User: I have a nanobody designed against KhpA, an RNA-binding protein from Actinomycetota. How does it sit on its target?

Target: MSEDENISHAEELLVYLITQIVDDKDSVEIEIEESDTKLSMVARVANDDMGRVIGKRGRVANSIRDLVRAAAHKDGIEVEVDFDG

Starting nanobody: EVQLVESGGGVVQPGGSLRLSCAASGFARRIRIFYWYRQAAGIERELIASIYLIGGPDYVDSVKGRFTISRDNSENTMYLQMNSLRAEDTGLYYCTAYFRAGNRPGKSKYILYWGQGTLVTVSS

Here is the predicted structure of the unmutated complex.
Amino acid sequence: MSEDENISHAEELLVYLITQIVDDKDSVEIEIEESDTKLSMVARVANDDMGRVIGKRGRVANSIRDLVRAAAHKDGIEVEVDFDG
Amino acid sequence: EVQLVESGGGVVQPGGSLRLSCAASGFARRIRIFYWYRQAAGIERELIASIYLIGGPDYVDSVKGRFTISRDNSENTMYLQMNSLRAEDTGLYYCTAYFRAGNRPGKSKYILYWGQGTLVTVSS
């Protein structure tokens, strides 16, 4: 259980991964909608960063989703991650 | 109310040193990611140093070896030690941090918060 206002490991991991991938950190916005059992996150990044975040055939985005879901699994939380340009 | 307040800027000769501080207040939780940015006249703001709760800091090449970022986790305070200062380091230095604003549970948003900046002038 985290002392940081119940920020889930999934949420923290997503923020970290996005901020390490993008060049323009100031344009990053991660909208979060959460309930007791579900965490929905939408990452918005600068246009010039979107290609890096999605990757060829979506491979980077899918890897991010997989890792974030794995982190959420330990907490019993269902997670959705979307990317919006 | 969330605030980041920089201090320690001033006028210094080339080759000199300054230590910047960033005090964070109004945060209900520990800040995990801090950055220093700087802005020189006529140039867009530049990320120069990053520090995380765990792991080594990162620097842009132009300051590597001269600047050291550090943090005091118990006080949500970040520092930038600047050595071997050059004229090109002149600018407004900003403390920044990612923080989740909004209610829990419900809707909220991570964004990057900015301080007001502290002026560093390196002049001969």
């Amino acid at each position: 259980m985290s002392e940081d206002e119940n920020i889930s490991h999934a949420e923290e991991l997503l923020v970290y991964l996005i901020t390490q991938i993008v060049d323009d950190k100031d344009s990053v916005e991660i909208e979060i909608e959460e309930s007791d059992t579900k965490l929905s996150m939408v990452a918005r990044v600068a246009n010039d960063d979107m290609g890096r975040v999605i990757g060829k055939r979506g491979r980077v985005a899918n890897s991010i989703r997989d890792l974030v879901r794995a982190a959420a699994h330990k907490d019993g939380i269902e997670v959705e991650v979307d990317f919006d340009g | 109310e969330v605030q980041l307040v920089e201090s320690g800027g001033g006028v210094v000769q080339p080759g000199g040193s300054l230590r910047l501080s960033c005090a964070a207040s109004g945060f209900a939780r520990r800040i995990r990611i801090f950055y220093w940015y700087r802005q020189a006249a006529g140039i867009e703001r530049e990320l120069i140093a990053s520090i995380y709760l765990i792991g080594g800091p990162d620097y842009v090449d132009s300051v590597k070896g001269r600047f050291t970022i550090s943090r005091d986790n118990s006080e949500n305070t970040m520092y930038l030690q600047m050595n071997s200062l050059r004229a090109e380091d002149t600018g407004l230095y900003y403390c920044t941090a990612y923080f989740r604003a909004g209610n829990r549970p419900g809707k909220s948003k991570y964004i990057l918060y900015w301080g007001q900046g502290t002026l560093v002038t390196v002049s001969s």

Advisor: Its CDR3 loop runs along a target strand, making backbone hydrogen bonds to I30, I32 and E34. Side chains from all three CDRs reach helical target residues between E11 and D26. Numbering is sequential along each chain, with no antibody scheme. All structures and outcomes here come from computation, not from experiment.

User: What does L112K do?

Advisor: The nanobody's L112, in CDR3, rests against target D26. Predicted binding is reduced. No reliable pose emerges, so the reason is uncertain, but the site may prefer leucine's compact, nonpolar shape despite the nearby acid.

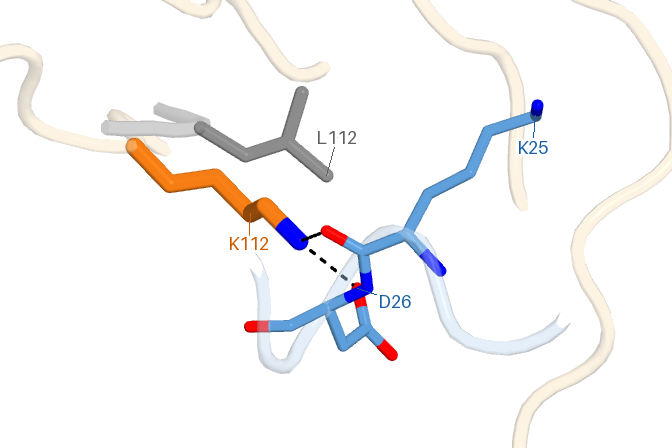
L112K beside target K25 and D26, with the old side chain gray, the new one orange and target residues blue. Only one of the repeated predictions is pictured each time, with dashes for its possible hydrogen bonds; the text counts only contacts that most of the models share.

User: And I33L?

Advisor: In CDR1, I33 only grazes target V15 and T19. Predicted binding is essentially unchanged, so I33 stays. Leucine settles against target V15 and Y16, and contacts elsewhere shift a little. Either hydrophobic shape appears acceptable.

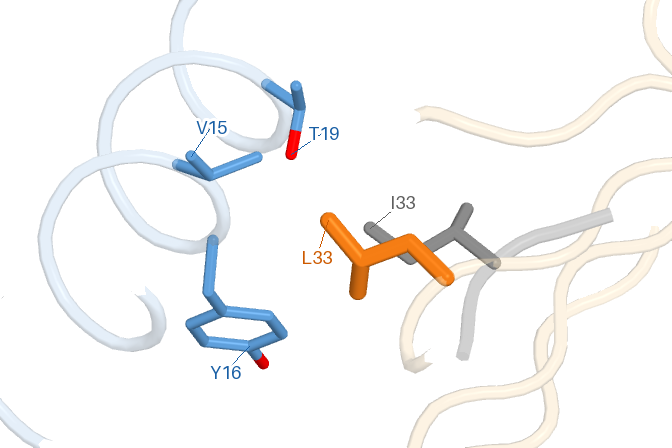
I33L with target V15, Y16 and T19.

User: What about R100M/G106D, both in CDR3?

Advisor: R100 forms salt bridges with target E11 and E34 and touches I32, while G106 pairs backbones with target E34. The predicted effect is strongly negative, and the variant cannot be placed reliably. Removing a positive charge and adding a negative one probably suits this acidic patch poorly, though neither mutation is isolated.

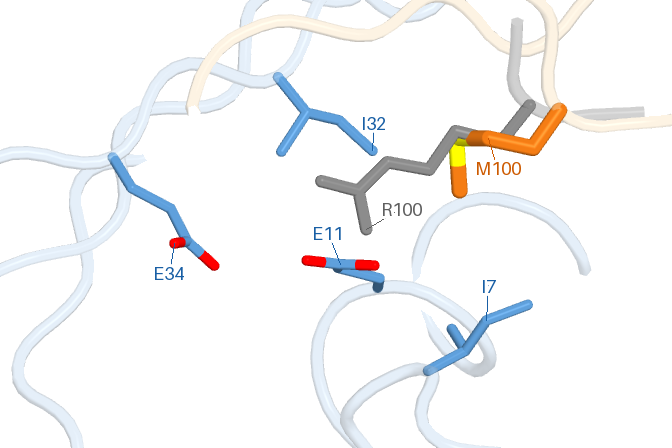
R100M near target I7, E11, I32 and E34.

User: How does Y110S fare?

Advisor: Y110 in CDR3 hydrogen-bonds to target E11, lies against V15 and I32, and pairs backbones with I30. Serine reduces predicted binding. The pose is uncertain, but such a small side chain presumably cannot cover the hydrophobic surface between helix and strand.

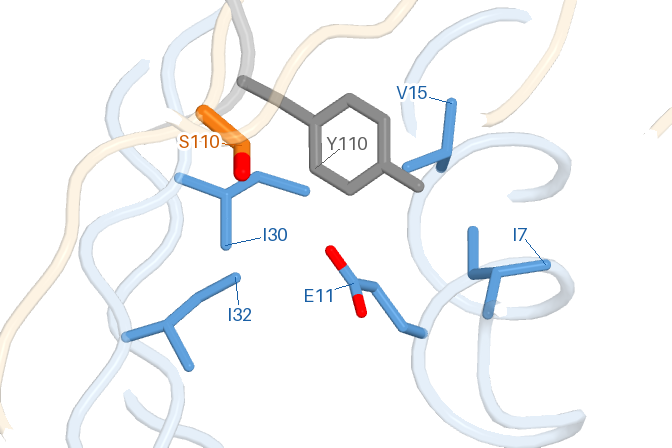
Y110S among target E11, V15, I30 and I32.

User: What happens with R104S/K107R?

Advisor: These CDR3 residues touch target N6 and E33, respectively. The predicted effect is neutral, and neither mutation is kept. S104 has no lasting contact, while R107 adds a salt bridge to target E33. The changes may cancel, or both may matter little.

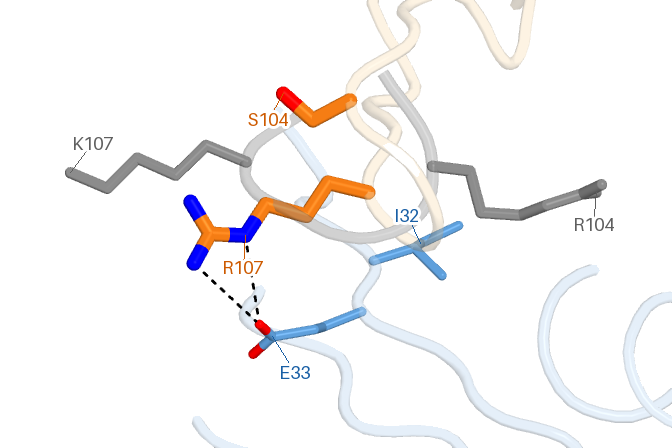
R104S/K107R near target I32 and E33, with the old binder laid onto the new pose.

User: And Y35N/Y52N?

Advisor: Y35 in CDR1 leans on target K25. Y52 in CDR2 meets target Y16 and Q20, hydrogen-bonding to the latter. This variant has reduced predicted binding. Neither asparagine keeps a steady contact, probably because both lack the rings' reach and broad surface.

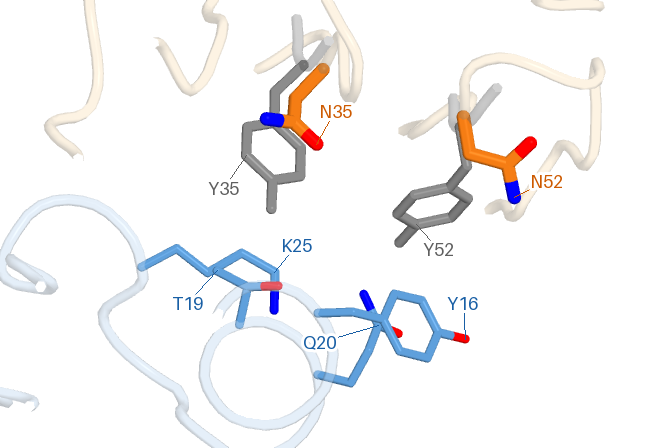
Y35N/Y52N with target Y16, T19, Q20 and K25.

User: What does L112P give?

Advisor: It replaces the leucine lying against target D26. Predicted binding is sharply reduced, with no dependable pose. Proline restricts the backbone and lacks an amide hydrogen, so it may distort the base of CDR3 besides removing leucine's contact.

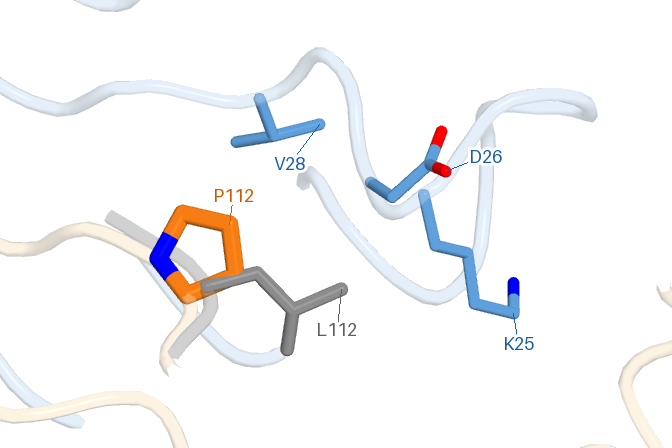
L112P beside target K25, D26 and V28.

User: How about Y98S?

Advisor: Y98 in CDR3 sits against target T19 and V28 and hydrogen-bonds to the backbone of K25. The mutation has a large negative predicted effect. No trustworthy pose results, but serine is probably too short to fill that space or reach that backbone.

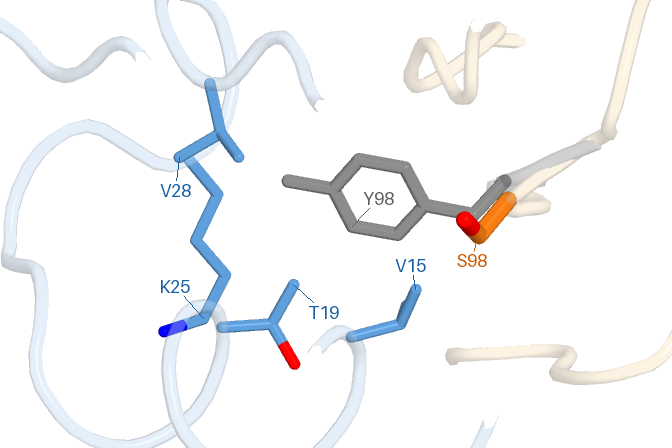
Y98S among target V15, T19, K25 and V28.

User: And Y98Q/R100V?

Advisor: This replaces that same tyrosine, along with the arginine bridging target E11 and E34. Predicted binding is greatly reduced, and the placement is unresolved. Losing the ring and losing the charge could both contribute, but their shares cannot be separated.

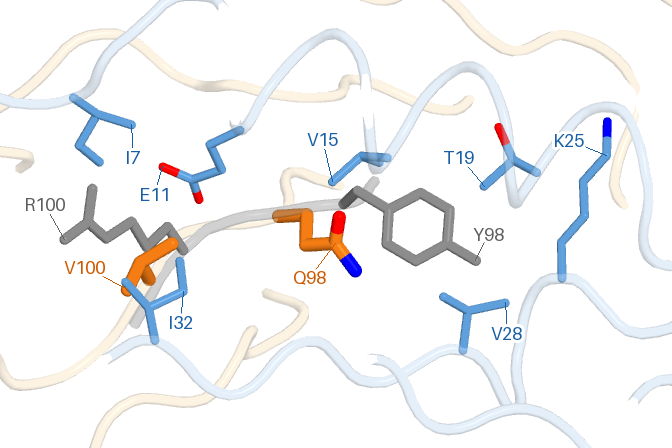
Y98Q/R100V with target E11, T19, K25, V28 and I32.

User: What does R104N do?

Advisor: R104 touches target N6. Predicted binding stays about the same, so the start remains the best design so far. Asparagine finds no steady partner, and the nanobody's R29 loses touch with target I7. Together with the serine variant, this suggests R104 contributes little.

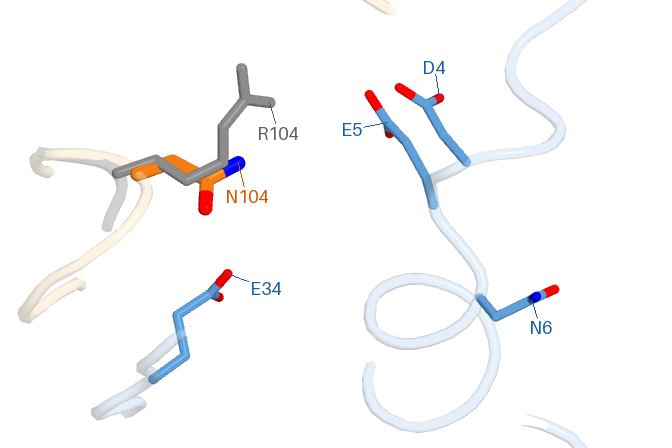
R104N near target D4, E5, N6 and E34.

User: What about Y35K/Y52F?

Advisor: Y35 contacts target K25, and Y52 contacts target Y16 and Q20. The predicted effect is strongly negative, without a reliable pose to inspect. Lysine may be repelled by target K25, and phenylalanine lacks the hydroxyl for bonding to target Q20. Either or both could be responsible.

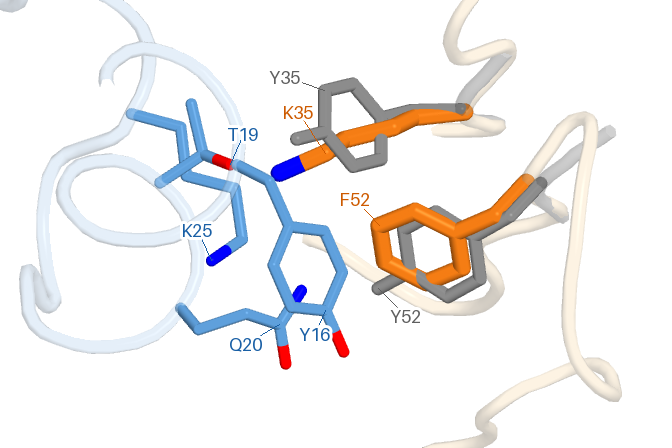
Y35K/Y52F near target Y16, Q20 and K25, with the variant laid onto the earlier design's pose.

User: And R100K?

Advisor: R100 lies against target E11 and I32 and pairs its charge with E11 and E34. Predicted binding is improved, making this the best design so far. Lysine keeps a salt bridge to target E11, and the nanobody's L112 gains contact with target K25. Retaining the charge probably matters, but the contacts do not clearly explain lysine's advantage.

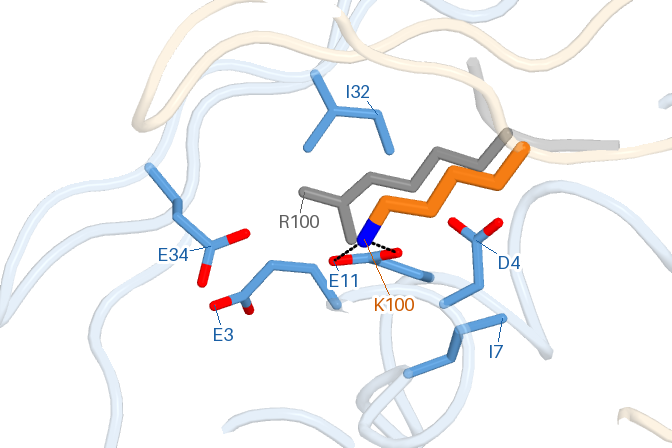
R100K with target I7, E11, I32 and E34.

User: With K100 in place, what does S108R do?

Advisor: S108 in CDR3 pairs backbones with target I32. The predicted effect is negative, so serine stays. Arginine preserves that pairing and forms salt bridges to target E11 and E34, but K100 loses its bridge and Y110 no longer packs against target I30. The two positive side chains may compete for one acidic site.

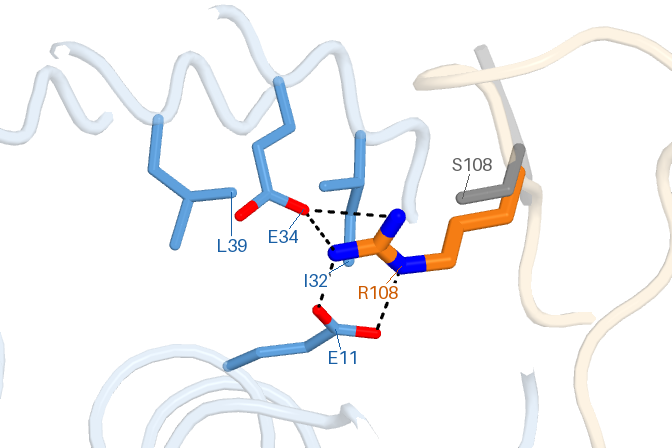
S108R among target E11, I32, E34 and L39.

User: How does R30G/R32L fare?

Advisor: In CDR1, R30 has no stable target contact, while R32 forms a salt bridge with target E12. The predicted effect is positive, and both mutations join R100K in the best design so far. L32 nestles against target I7, E12 and V15, and G30 brushes target D4 and I7, although framework residues L47 and W114 lose some packing. Hydrophobic cover may be worth more here than an exposed salt bridge, but glycine's flexibility could also contribute.

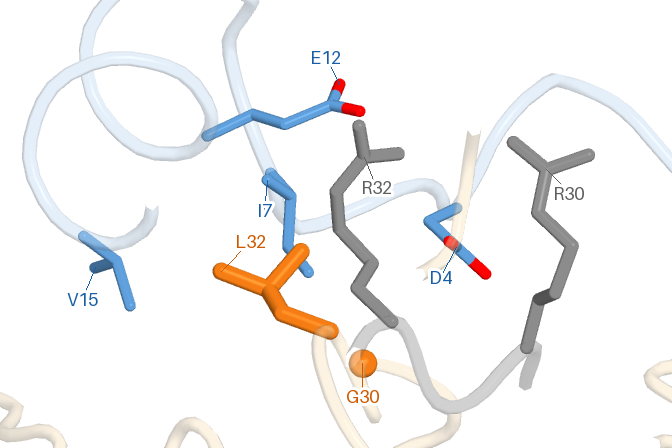
R30G/R32L beside target D4, I7, E12 and V15.

User: What about K100L/I111Y on that design?

Advisor: Here K100 bridges target E11 and E34 and hydrogen-bonds to the backbone of N6. I111 in CDR3 touches target E29. The pair reduces predicted binding. L100 merely skims target I32, while Y111 still meets target E29. Losing the salt bridges is a plausible cost, despite some added contacts elsewhere, but either mutation could be responsible.

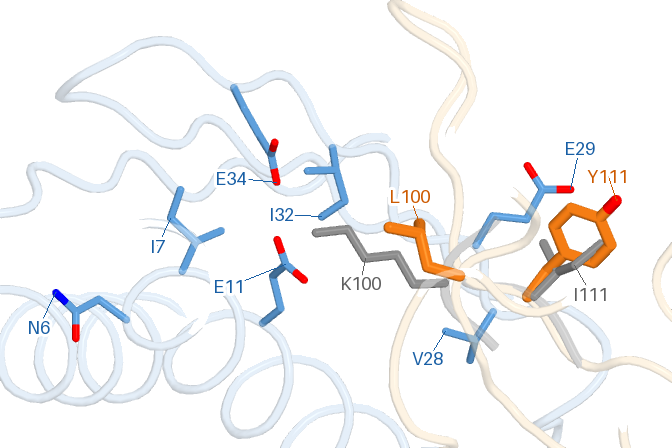
K100L/I111Y with target N6, E11, E29, I32 and E34.

User: And I111Y alone?

Advisor: Only the isoleucine against target E29 changes. Predicted binding is again reduced. Tyrosine keeps that contact and the nanobody's K107 gains a salt bridge to target E33, so the contacts leave the decline unexplained. It also means the preceding result cannot be pinned on K100L.

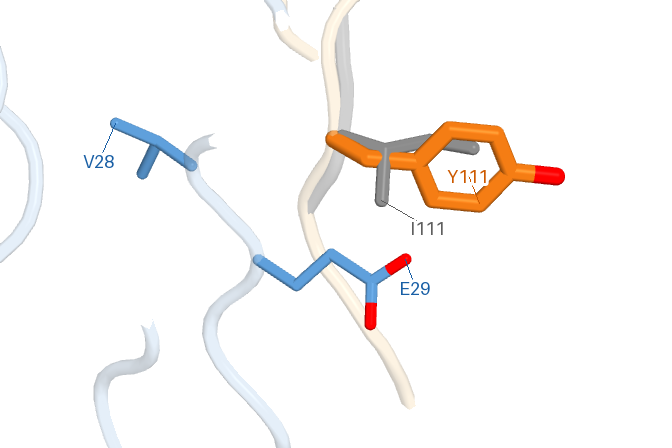
I111Y beside target V28 and E29.

User: What happens with Y98F/L112D?

Advisor: Y98 touches target T19, K25 and V28 and bonds to the K25 backbone, while L112 rests on target K25 and D26. Predicted binding is greatly reduced. F98 meets target V15 and V28 without the hydrogen bond, D112 hardly reaches the target, and the nanobody's W114 loses its bond to target D26. The missing hydroxyl and an acid placed near D26 are both plausible causes.

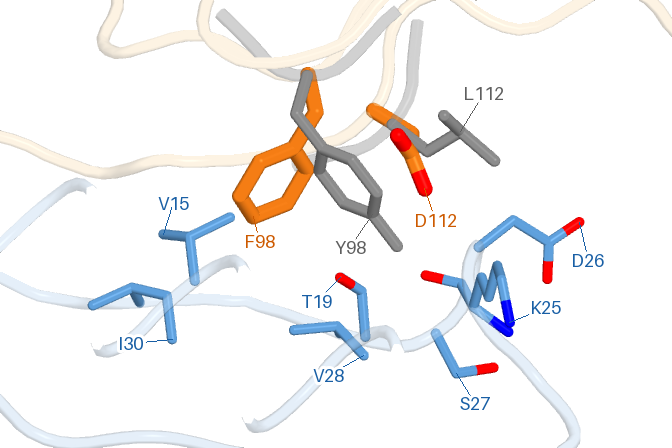
Y98F/L112D among target V15, T19, K25, D26 and V28.

User: And Y110D?

Advisor: Y110 covers target V15 and I32 and hydrogen-bonds to E11. The predicted effect is strongly negative. Aspartate keeps the backbone pairing with target I30 and still touches V15, but loses I32 and brings its negative charge close to E11. Contacts elsewhere also shift. Repulsion probably compounds the loss of the ring, which would fit serine's milder result.

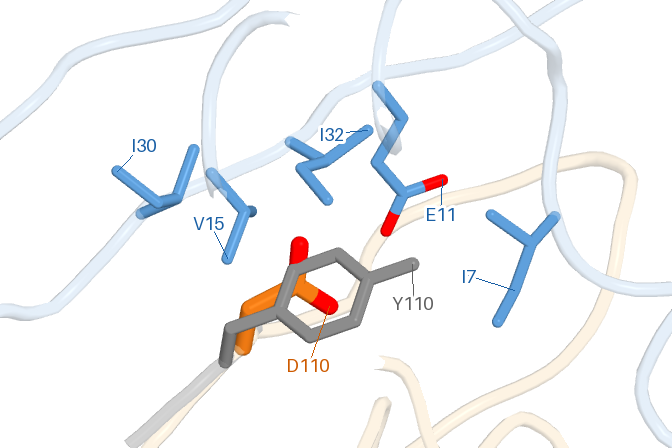
Y110D with target E11, V15, I30 and I32.

User: Which design comes out best overall?

Advisor: The one carrying R30G/R32L/R100K. Its predicted binding is much improved over the start, and its modelled interface is moderately confident.

Its sequence: EVQLVESGGGVVQPGGSLRLSCAASGFARGILIFYWYRQAAGIERELIASIYLIGGPDYVDSVKGRFTISRDNSENTMYLQMNSLRAEDTGLYYCTAYFKAGNRPGKSKYILYWGQGTLVTVSS

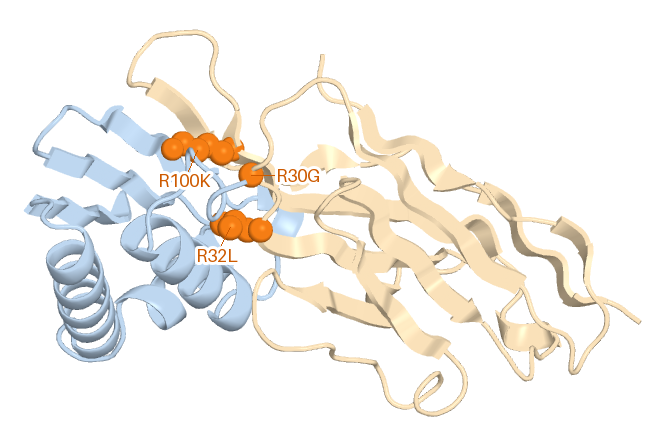
The whole final complex, with the target pale blue, the binder pale orange and side chains that differ from the start as orange spheres.

User: What does this target want from a binder?

Advisor: The predictions favor a CDR3 that pairs backbones with the target strand through nanobody positions 106, 108 and 110, with tyrosines at 98 and 110 supplying both packing and hydrogen bonds. They favor a positive residue at 100, lysine over arginine, facing target E11 and E34, and leucine at 112 beside target K25 and D26. On the evidence of paired mutations only, they also favor keeping Y35 and Y52, and combining G30 with an L32 that covers target I7 and V15.

Nanobody positions 33, 104 and 107 appear tolerant of the substitutions tried. The predictions argue against small polar replacements for the interface tyrosines, lysine or proline at 112, tyrosine at 111, an arginine at 108 alongside K100, and acidic side chains next to the target's own acids.